# Fitting a helical minibinder to a MarR family regulator

How can a small protein grip a row of greasy side chains while also satisfying the polar groups between them? That was the problem posed by a DNA-binding transcriptional regulator of the MarR family from Caulobacter. Its helices presented phenylalanine, leucine and isoleucine alongside serine, asparagine and arginine, so a binder had to match both shape and polarity.

The target sequence: MTPPDQPSPPDAEADVDQGRPLTADDYQALGEFRRAIRQFLAFSEEGARAYGLTSQQHQALLTIKAHPGPDPISIGDLAQSLLIKNHSAVELVARLIERDLVSRRDDDADRRRVVLELRPRGADILETISRRNLGQLRRGADILAEIIEAAHRAAPPSP

The starting binder, 63 residues long: MTYKEILIMLFVVLKENFGMTPKQIAELLDPDGQEFARKYENGELTEEEFKQYRDAQKEVKSL

Predicted complex (target, then binder):
């Protein structure tokens, strides 16, 4: 016989925020959340793939485009923004340059600092993907609301 | 899966796959999500929060 823990889960929810056993509704909400995320991912990846891009490559273009001025974005800035290692950012940028989506140049003041700009083709592709994704967000507004609501149901306290 | 983990996963998807800015994402989230988005944008994530973000990235890739 295991020792009884005090307080019991039903009584604890009235007084102490200890986390109670998950119900069938909780598992359903978590499942719906994960399914909706997979749908968002699949849609976004499909759009980027139509232009030969991985999701990370797409995100890199977006980061370069959205970088606040006045200084141009560096590879180090990109790595920091994407939360990846500098070496991974170097490899990522090399692939984008191969595709003529991004250009690089060395900073005259610091030759170790490489700065980036979108090429016209990169900007055009990014605009096209962005318009597609905006359309999906409009269509999925109810789904997004359901995801947030499911998250509230699965986590204490509920809304 | 905790509520914070769920919020961070949603943040990762919207930012990294849909191209939303942290400010745009914060408009969709509750105060906890808004705080995370602000810390991310300002480079103020702690080592633990950075680890949570990296874990969310991995989880999203596994879906």
């Amino acid at each position: 016989m295991t020792p009884p823990d005090q307080p019991s889960p039903p009584d604890a929810e009235a007084d102490v925020d200890q986390g109670r056993p998950l119900t069938a509704d909780d598992y359903q909400a978590l499942g719906e959340f994960r399914r909706a995320i997979r749908q968002f991912l699949a849609f976004s990846e499909e759009g980027a793939r139509a232009y030969g891009l991985t999701s990370q490559q797409h995100q890199a273009l977006l980061t370069i485009k959205a970088h606040p001025g006045p200084d141009p974005i560096s590879i180090g800035d990109l790595a920091q923004s994407l939360l990846i290692k500098n070496h991974s950012a170097v490899e990522l940028v090399a692939r984008l340059i191969e595709r003529d989506l991004v250009s690089r140049r060395d900073d005259d003041a610091d030759r170790r600092r490489v700065v980036l700009e979108l090429r016209p083709r990169g900007a055009d592709i990014l605009e096209t993907i962005s318009r597609r994704n905006l359309g999906q967000l409009r269509r999925g507004a109810d789904i997004l609301a359901e995801i947030i609501e499911a998250a509230h149901r699965a986590a204490p306290p509920s809304p | 899966m905790t509520y914070k983990e769920i919020l961070i996963m949603l943040f990762v998807v919207l930012k990294e796959n849909f191209g939303m800015t942290p400010k745009q994402i914060a408009e969709l989230l509750d105060p906890d999500g808004q705080e995370f988005a602000r810390k991310y944008e300002n480079g103020e994530l702690t080592e633990e929060e950075f680890k949570q973000y990296r874990d969310a990235q991995k989880e999203v890739k596994s879906l």

Nothing here was measured: the complexes were predicted, and effects on binding were inferred from how their interfaces scored. Each design was made from the current lead, initially the starting binder, and compared with it.

## 1. Near the amino terminus

We began with Tyr3Glu, Ile6Trp and Phe50Met. The binder's Tyr3 had rested on target Ala151, His152 and Ala155, hydrogen bonding to the histidine; Ile6 had touched target Phe33 and Ala151, and Phe50 had no lasting partner. Computed binding fell sharply, and the complex could not be modelled reliably. Losing a ring and crowding its neighbour may both have hurt.

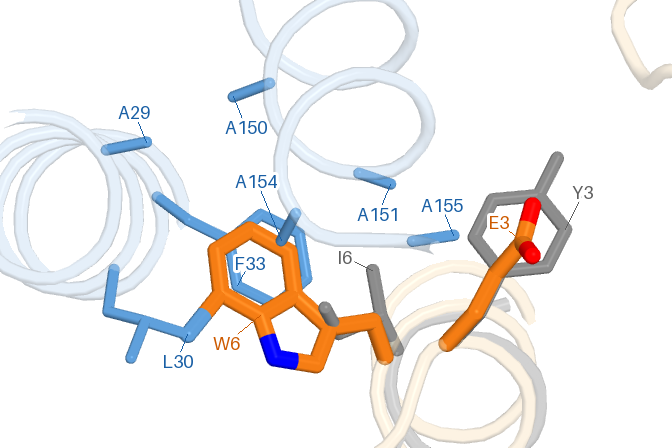
Ile6Trp and Tyr3Glu near target Phe33, Ala151 and Ala155, with old side chains gray, new ones orange and target residues blue. The close-ups each come from a single predicted structure, whose polar contacts are dashed; the description keeps to bonds found in a majority of the models.

## 2. Along the first helix

Next came Met9Arg, Leu10Gly and Met20Phe. Met9 had grazed target Ile37, while Leu10 and Met20 had leaned on target Leu144 and Leu137, respectively. This design ranked far lower, with no dependable binding geometry. Glycine removes packing and weakens helices, and arginine brings charge toward a greasy surface, so there were several suspects.

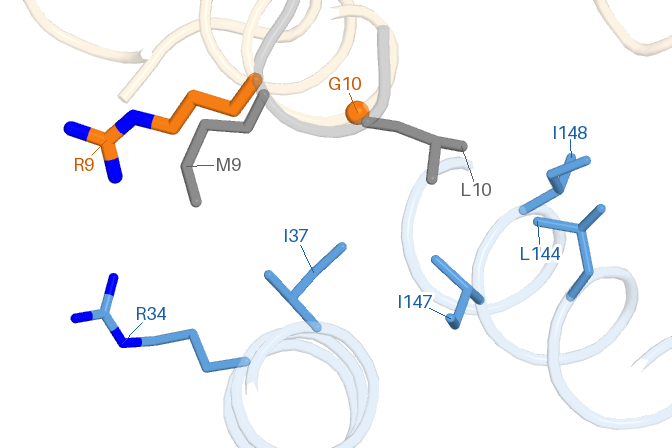
Leu10Gly and Met9Arg, overlaid on the earlier pose, near target Ile37, Leu144 and Ile148.

## 3. The end of the first helix

Consider Phe18Tyr with Met20Ala. Phe18 had nestled among target Phe40, Phe43, Ser44, Asn133 and Leu137, the last also touched by Met20. The pair was predicted to impair binding severely. Without a trustworthy pose, no contacts were available to explain why.

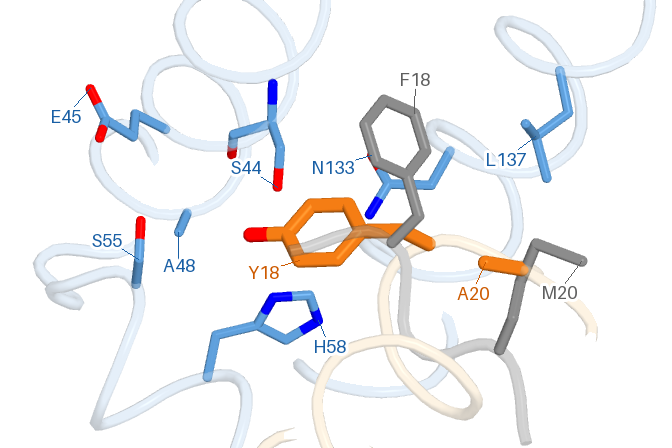
Phe18Tyr and Met20Ala, overlaid on the earlier pose, near target Ser44, Asn133 and Leu137.

## 4. Positions 7 and 16

Leu7Ile and Glu16Gln were both conservative. Leu7 had no regular contact, and Glu16 had only brushed target Gln59. By the model, the design was much less likely to bind, and its placement was uncertain. The old contacts hardly accounted for so large a drop.

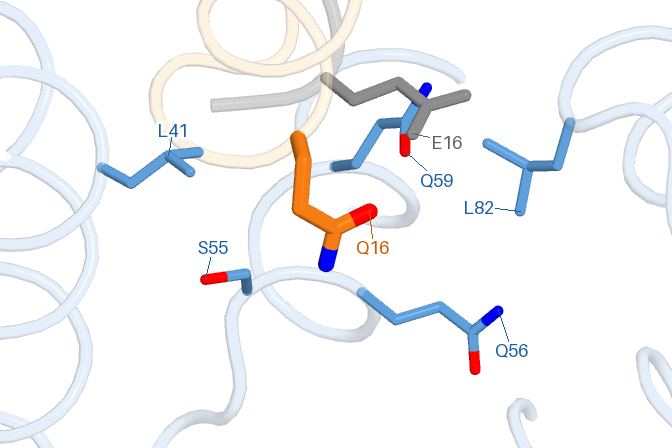
Glu16Gln, overlaid on the earlier pose, near target Gln59 and Leu82.

## 5. Charged and polar side chains

This design combined Ile6Arg, Leu14His and Asp30His. Ile6 had sat against target Phe33 and Ala151, Leu14 against target Leu137, and Asp30 at the fringe of target His152. Computed binding went down steeply, leaving no convincing complex. Burying polar groups against hydrocarbon was a plausible cost, since they give up water for little return.

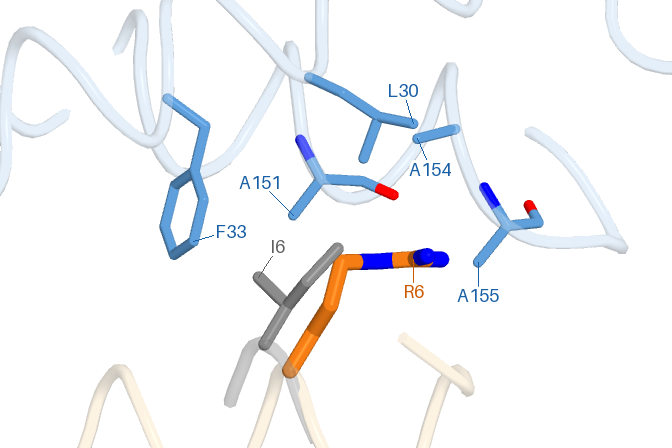
Ile6Arg, overlaid on the earlier pose, near target Leu30, Phe33 and Ala151.

## 6. A loop and the carboxyl terminus

Asp30Ser came with Leu63Ile. Asp30 had skimmed target His152, whereas Leu63 had covered target Ile37 and Leu41. The result ranked far below the current lead and could not be placed with confidence. Isoleucine branches closer to the backbone and may have fitted poorly, although the serine could also have mattered.

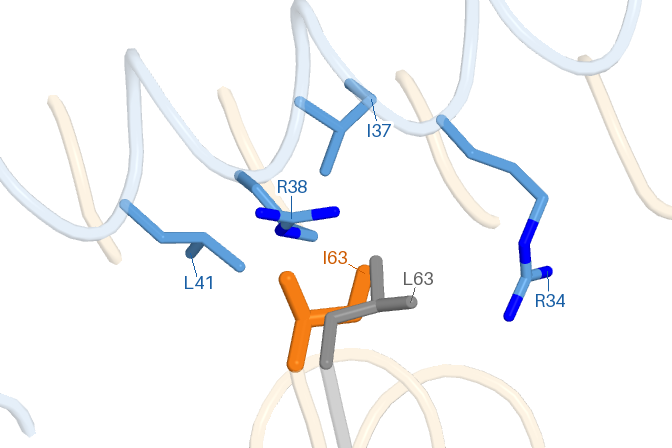
Leu63Ile, overlaid on the earlier pose, near target Ile37, Arg38 and Leu41.

## 7. Positions 17 and 53

Now take Asn17His and Tyr53Ile. Asn17 had touched target Leu41 and used its backbone to hydrogen bond with target Ser44 and Asn133; Tyr53 had no consistent partner. The substitutions were predicted to diminish binding greatly, and no reliable pose emerged. Perhaps the larger ring prevented that close backbone approach, or losing the tyrosine disturbed the binder's fold.

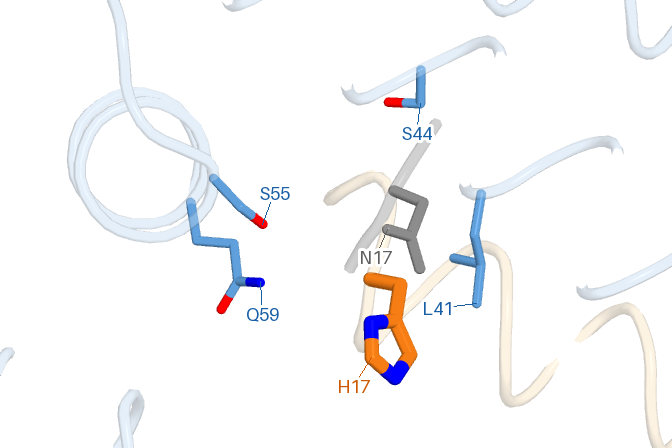
Asn17His near target Leu41, Ser44 and Gln59.

## 8. Two acidic residues

Glu16Lys reversed a charge, and Asp30Glu lengthened a side chain. The original residues had made only glancing contact with target Gln59 and His152, respectively. Predicted binding dropped heavily, with the binder's position unresolved. Such light contacts offered no clear explanation.

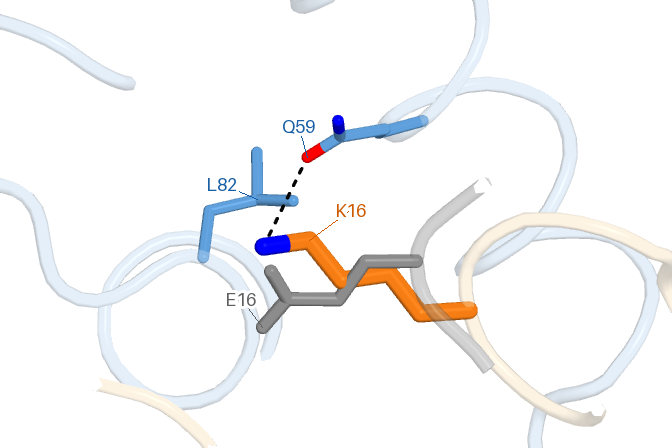
Glu16Lys near target Gln59 and Leu82.

## 9. Three aliphatic side chains

Here we had Met1Val, Tyr3Val and Glu16Leu. Met1 and Glu16 had lightly touched target Arg34 and Gln59, respectively, while Tyr3 had engaged target Ala151, His152 and Ala155. This design was far less likely to bind, by the model, and lacked a credible pose. Valine's shorter reach at position 3 was one possible cause.

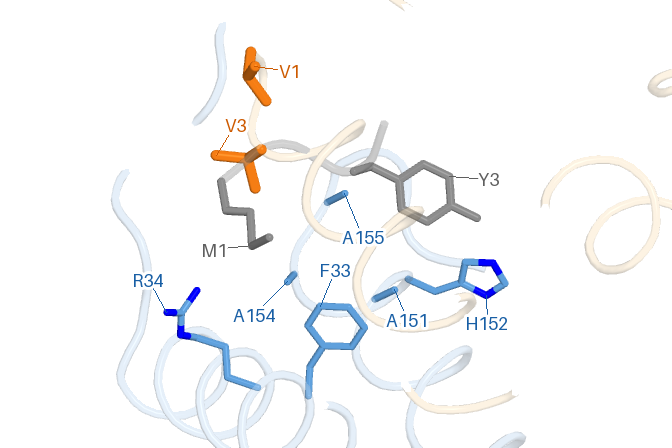
Tyr3Val and Met1Val, overlaid on the earlier pose, near target Arg34, Ala151 and His152.

## 10. Positions 16 and 18

Glu16Arg accompanied Phe18Leu. Glu16 had bordered target Gln59, and Phe18 had occupied the pocket lined by target Phe40, Phe43, Ser44, Asn133 and Leu137. Computed binding went down, and the pose was again doubtful. Leucine may have underfilled the pocket, but its effect could not be separated from the charge reversal.

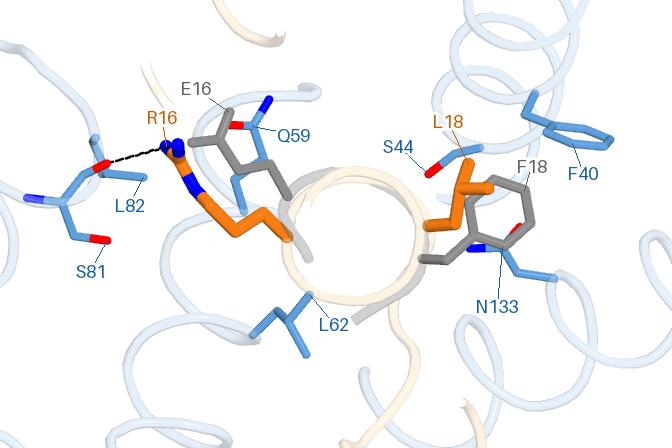
Phe18Leu and Glu16Arg near target Phe40, Ser44, Gln59 and Asn133.

## 11. A glutamate and two tyrosines

The next set was Glu16Gln, Tyr40Phe and Tyr53Arg. Only Glu16 had met the target with any regularity, grazing Gln59. The design ranked much lower and gave no dependable complex. Contacts did not explain this, although every design that had replaced Glu16 had fallen behind.

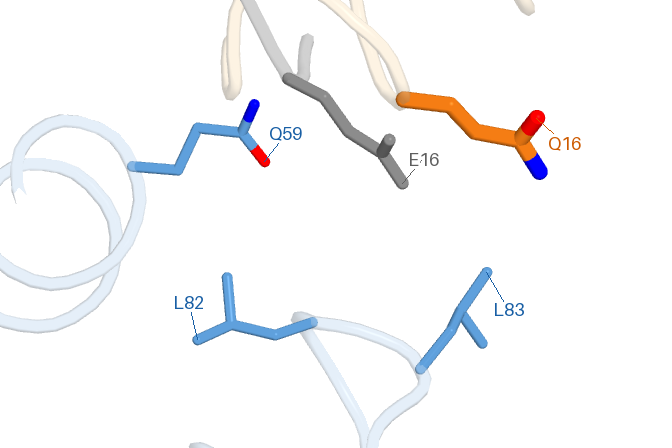
Glu16Gln near target Gln59, Leu82 and Leu83.

## 12. Positions 18, 20 and 32

Phe18Tyr and Met20Ala returned, now with Asp32Glu. Phe18 had sat in the pocket around target Phe40, Met20 had touched target Leu137, and Asp32, in the third helix, had no steady partner. The combination was predicted to improve binding and became the current lead.

Tyr18 kept the ring's packing and added a hydrogen bond to the backbone of target Phe40, which plausibly suited this partly polar pocket. Ala20 just reached target Leu134 and Leu137, and the binder's Tyr3 gained target Pro157. Yet only Asp32Glu distinguished this design from design 3, and Glu32 made no steady contact, so the interface did not explain the reversal.

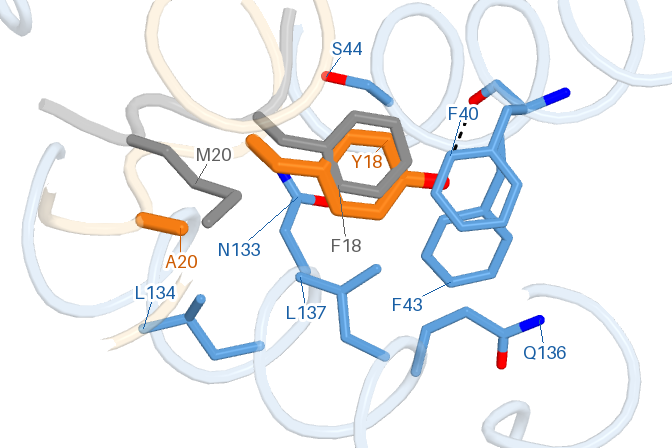
Phe18Tyr and Met20Ala near target Phe40, Asn133, Leu134 and Leu137.

## 13. Positions 3 and 9

Tyr3Arg was paired with Met9Phe. In the current lead, Tyr3 had touched target Ala151, His152, Ala155 and Pro157, hydrogen bonding to His152, and Met9 had met target Phe33. Computed binding declined. Phe9 reached target Phe33 and Ile37, and Met1 picked up Phe33 too, but Arg3 merely brushed target Ile148 and His152. Losing the tyrosine's broad face probably outweighed those gains.

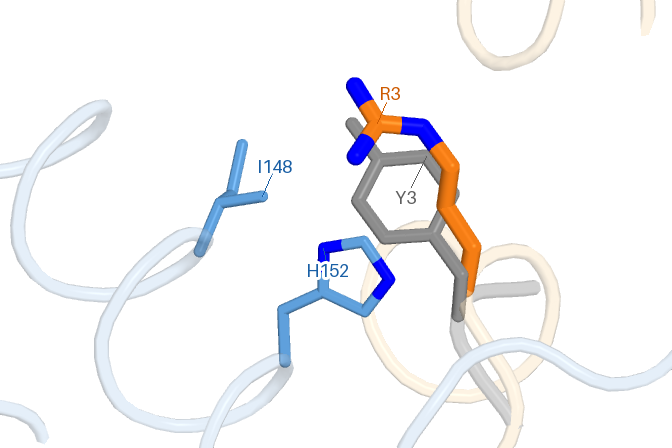
Tyr3Arg near target Ile148 and His152, with the previous binder overlaid on the new pose.

## 14. Positions 18 and 20

Tyr18Phe and Ala20Met restored two starting residues while retaining Glu32. Tyr18 had packed around and hydrogen bonded to target Phe40; Ala20 had grazed target Leu134 and Leu137. This design ranked lower.

Phe18 kept the packing without the hydrogen bond, Met20 settled on target Leu134, and Lys58 on target Leu83. The binder's Asn17 lost its bond to target Asn133, and Tyr3 left target Ala151. With Glu32 present, then, the model preferred the tyrosine and alanine pair, possibly for that hydroxyl.

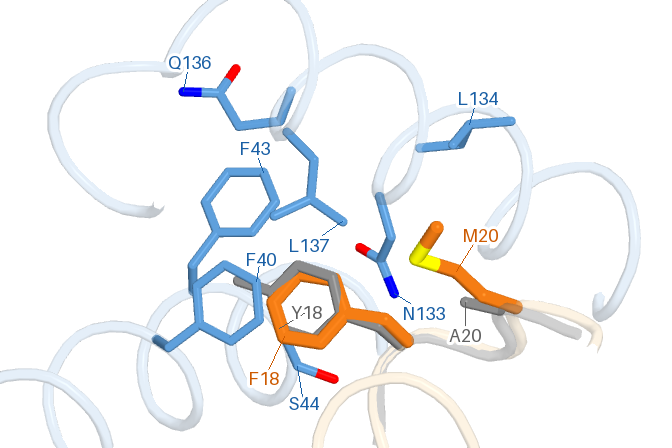
Tyr18Phe and Ala20Met near target Phe40, Asn133 and Leu134.

## 15. Positions 1 and 58

Met1Val and Lys58Leu replaced residues that had just reached target Ala155 and Leu83, respectively. Computed binding was essentially unchanged, so the current lead stayed. Leu58 rested on target Leu83 and Val1 skimmed target Ala155 and Pro156, while Tyr3 lost target Pro157. These peripheral contacts may have mattered little or cancelled out.

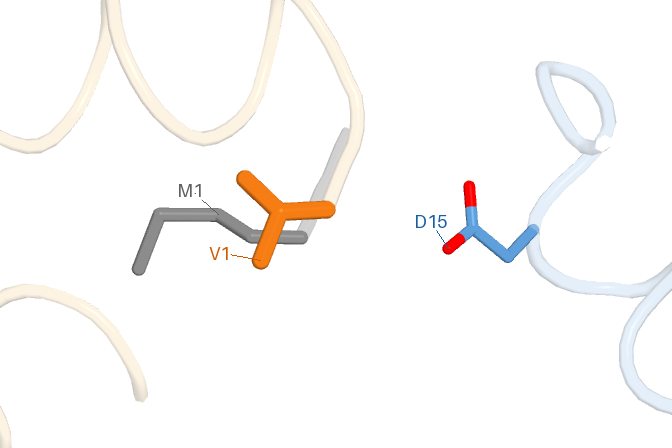
Met1Val near target Asp15.

## 16. Positions 14 and 61

Then came Leu14Phe and Lys61Gln. Leu14 had lain against target Phe40 and Leu137, and Lys61 had hydrogen bonded to the backbone of target Leu82 and Leu83. The pair was predicted to boost binding greatly and became the current lead.

Phe14 kept both partners and reached target Leu144, while the binder's Leu10 gained target Phe33 and Ile37. Gln61 held only the bond to Leu82, and Tyr3 lost its hydrogen bond to target His152 and its contact with Pro157. Fuller hydrophobic packing seemed the likeliest reason, though neither substitution was tested alone.

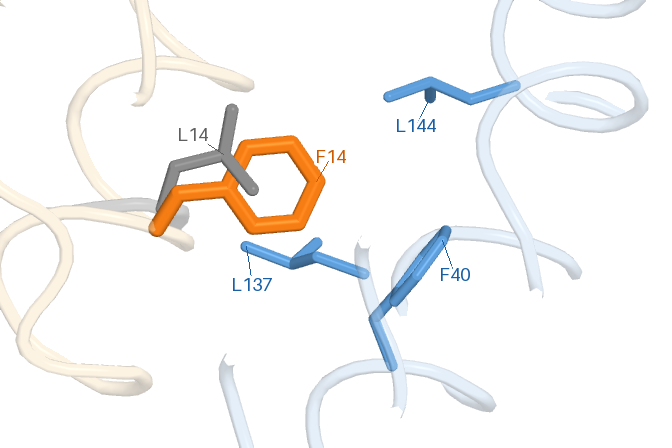
Leu14Phe near target Phe40, Leu137 and Leu144.

## 17. Positions 7 and 50

Leu7Ile and Phe50Trp altered two residues without persistent target contacts. The design ranked about level with the current lead and was not carried forward. Neither new side chain engaged the target, consistent with the lack of change.

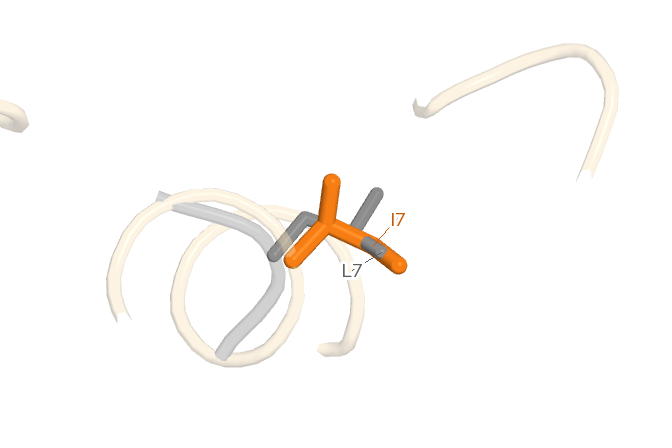
Leu7Ile, with no target residue close enough to be drawn.

## 18. The fourth helix

Lys58Gln and Gln61Lys exchanged a charge and an amide. Lys58 had grazed target Leu83, and Gln61 had hydrogen bonded to the backbone of target Leu82. Computed binding went up, making this the current lead.

Gln58 still brushed target Leu83, and Lys61 bonded to that residue's backbone. Elsewhere, Glu32 gained a hydrogen bond to target Ser158, and Leu28 lost target Leu144. Lysine may have suited the loop's carbonyl oxygens, but the gain belonged to the pair.

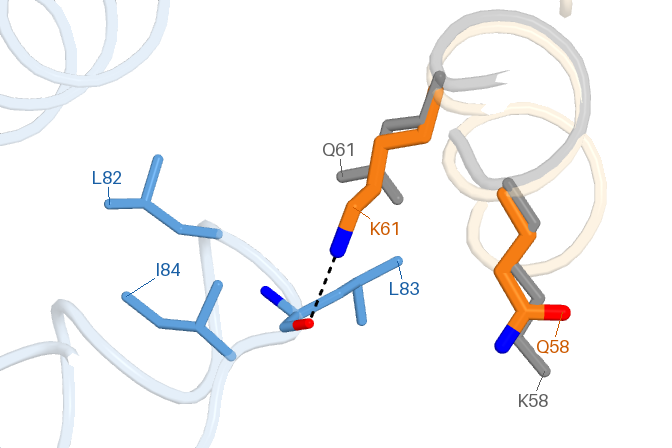
Gln61Lys and Lys58Gln near target Leu82, Leu83 and Ile84.

## 19. Positions 1, 16 and 61

This design carried Met1Gln, Glu16Met and Lys61Arg. Met1 had skimmed target Arg34, Ala155 and Pro156, Glu16 had grazed target Gln59 and Leu62, and Lys61 had bonded to the backbone of target Leu83. By the model, it was less likely to bind.

Met16 packed against target Gln59 and Leu82, Arg61 bonded to the backbone of target Leu82 and Leu83, and Gln1 brushed target Pro156 and Ser158. Thr2 and Tyr3 gained packing around target Ala155, but Tyr3, Lys4 and Glu32 lost hydrogen bonds to target Pro156 or Ser158. Those losses may have outweighed the additions.

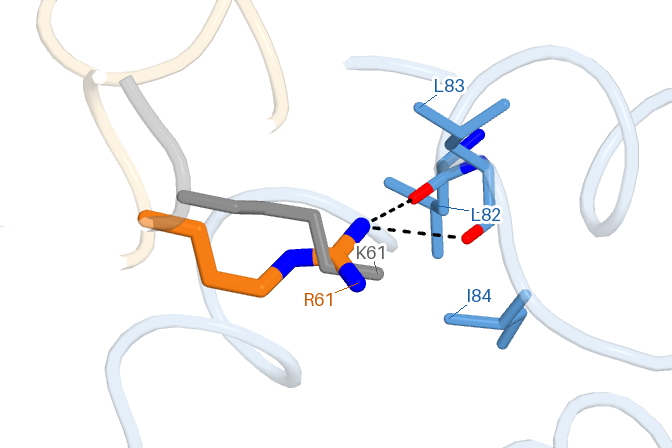
Lys61Arg near target Leu82, Leu83 and Ile84.

## What the predictions favored

Design 18 was the best overall, ranking far above the start with a confidently modelled interface. It carried Leu14Phe, Phe18Tyr, Met20Ala, Asp32Glu and Lys58Gln.

Its sequence: MTYKEILIMLFVVFKENYGATPKQIAELLDPEGQEFARKYENGELTEEEFKQYRDAQQEVKSL

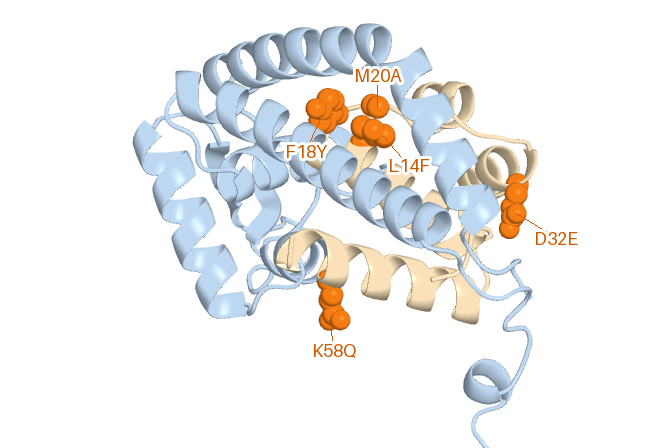
The final complex, with the target pale blue, the binder pale orange and side chains that differ from the start as orange spheres.

The predictions favored a hydrophobic face on the binder's first helix. Ile6, Leu10 and Val13 covered target Phe33, Ile37, Leu41 and Ile148, and a large aromatic at position 14 spanned target Phe40, Leu137 and Leu144. Tyr3 laid its ring against target Ile148 and His152. From elsewhere in the binder, Leu28 met target Leu137 and Ala141, while Val60 and Leu63 closed over target Leu41.

Polar groups were favored where they had partners: Asn17 with target Ser44, Gln59 and Asn133, Glu59 with target Arg34, and Lys61 with the backbone of target Leu83. Tyr18 supplied both packing and a hydrogen bond at target Phe40, but was favored only in company with Ala20 and Glu32.

Designs that removed the ring at position 3 or 18, put glycine or polar residues into the hydrophobic face, or replaced Glu16 or Asn17 all ranked lower. Because substitutions always came in groups, these were cautions rather than rules. The predictions favored filling the central hydrophobic surface and preserving its polar partners over simply adding contacts at the rim.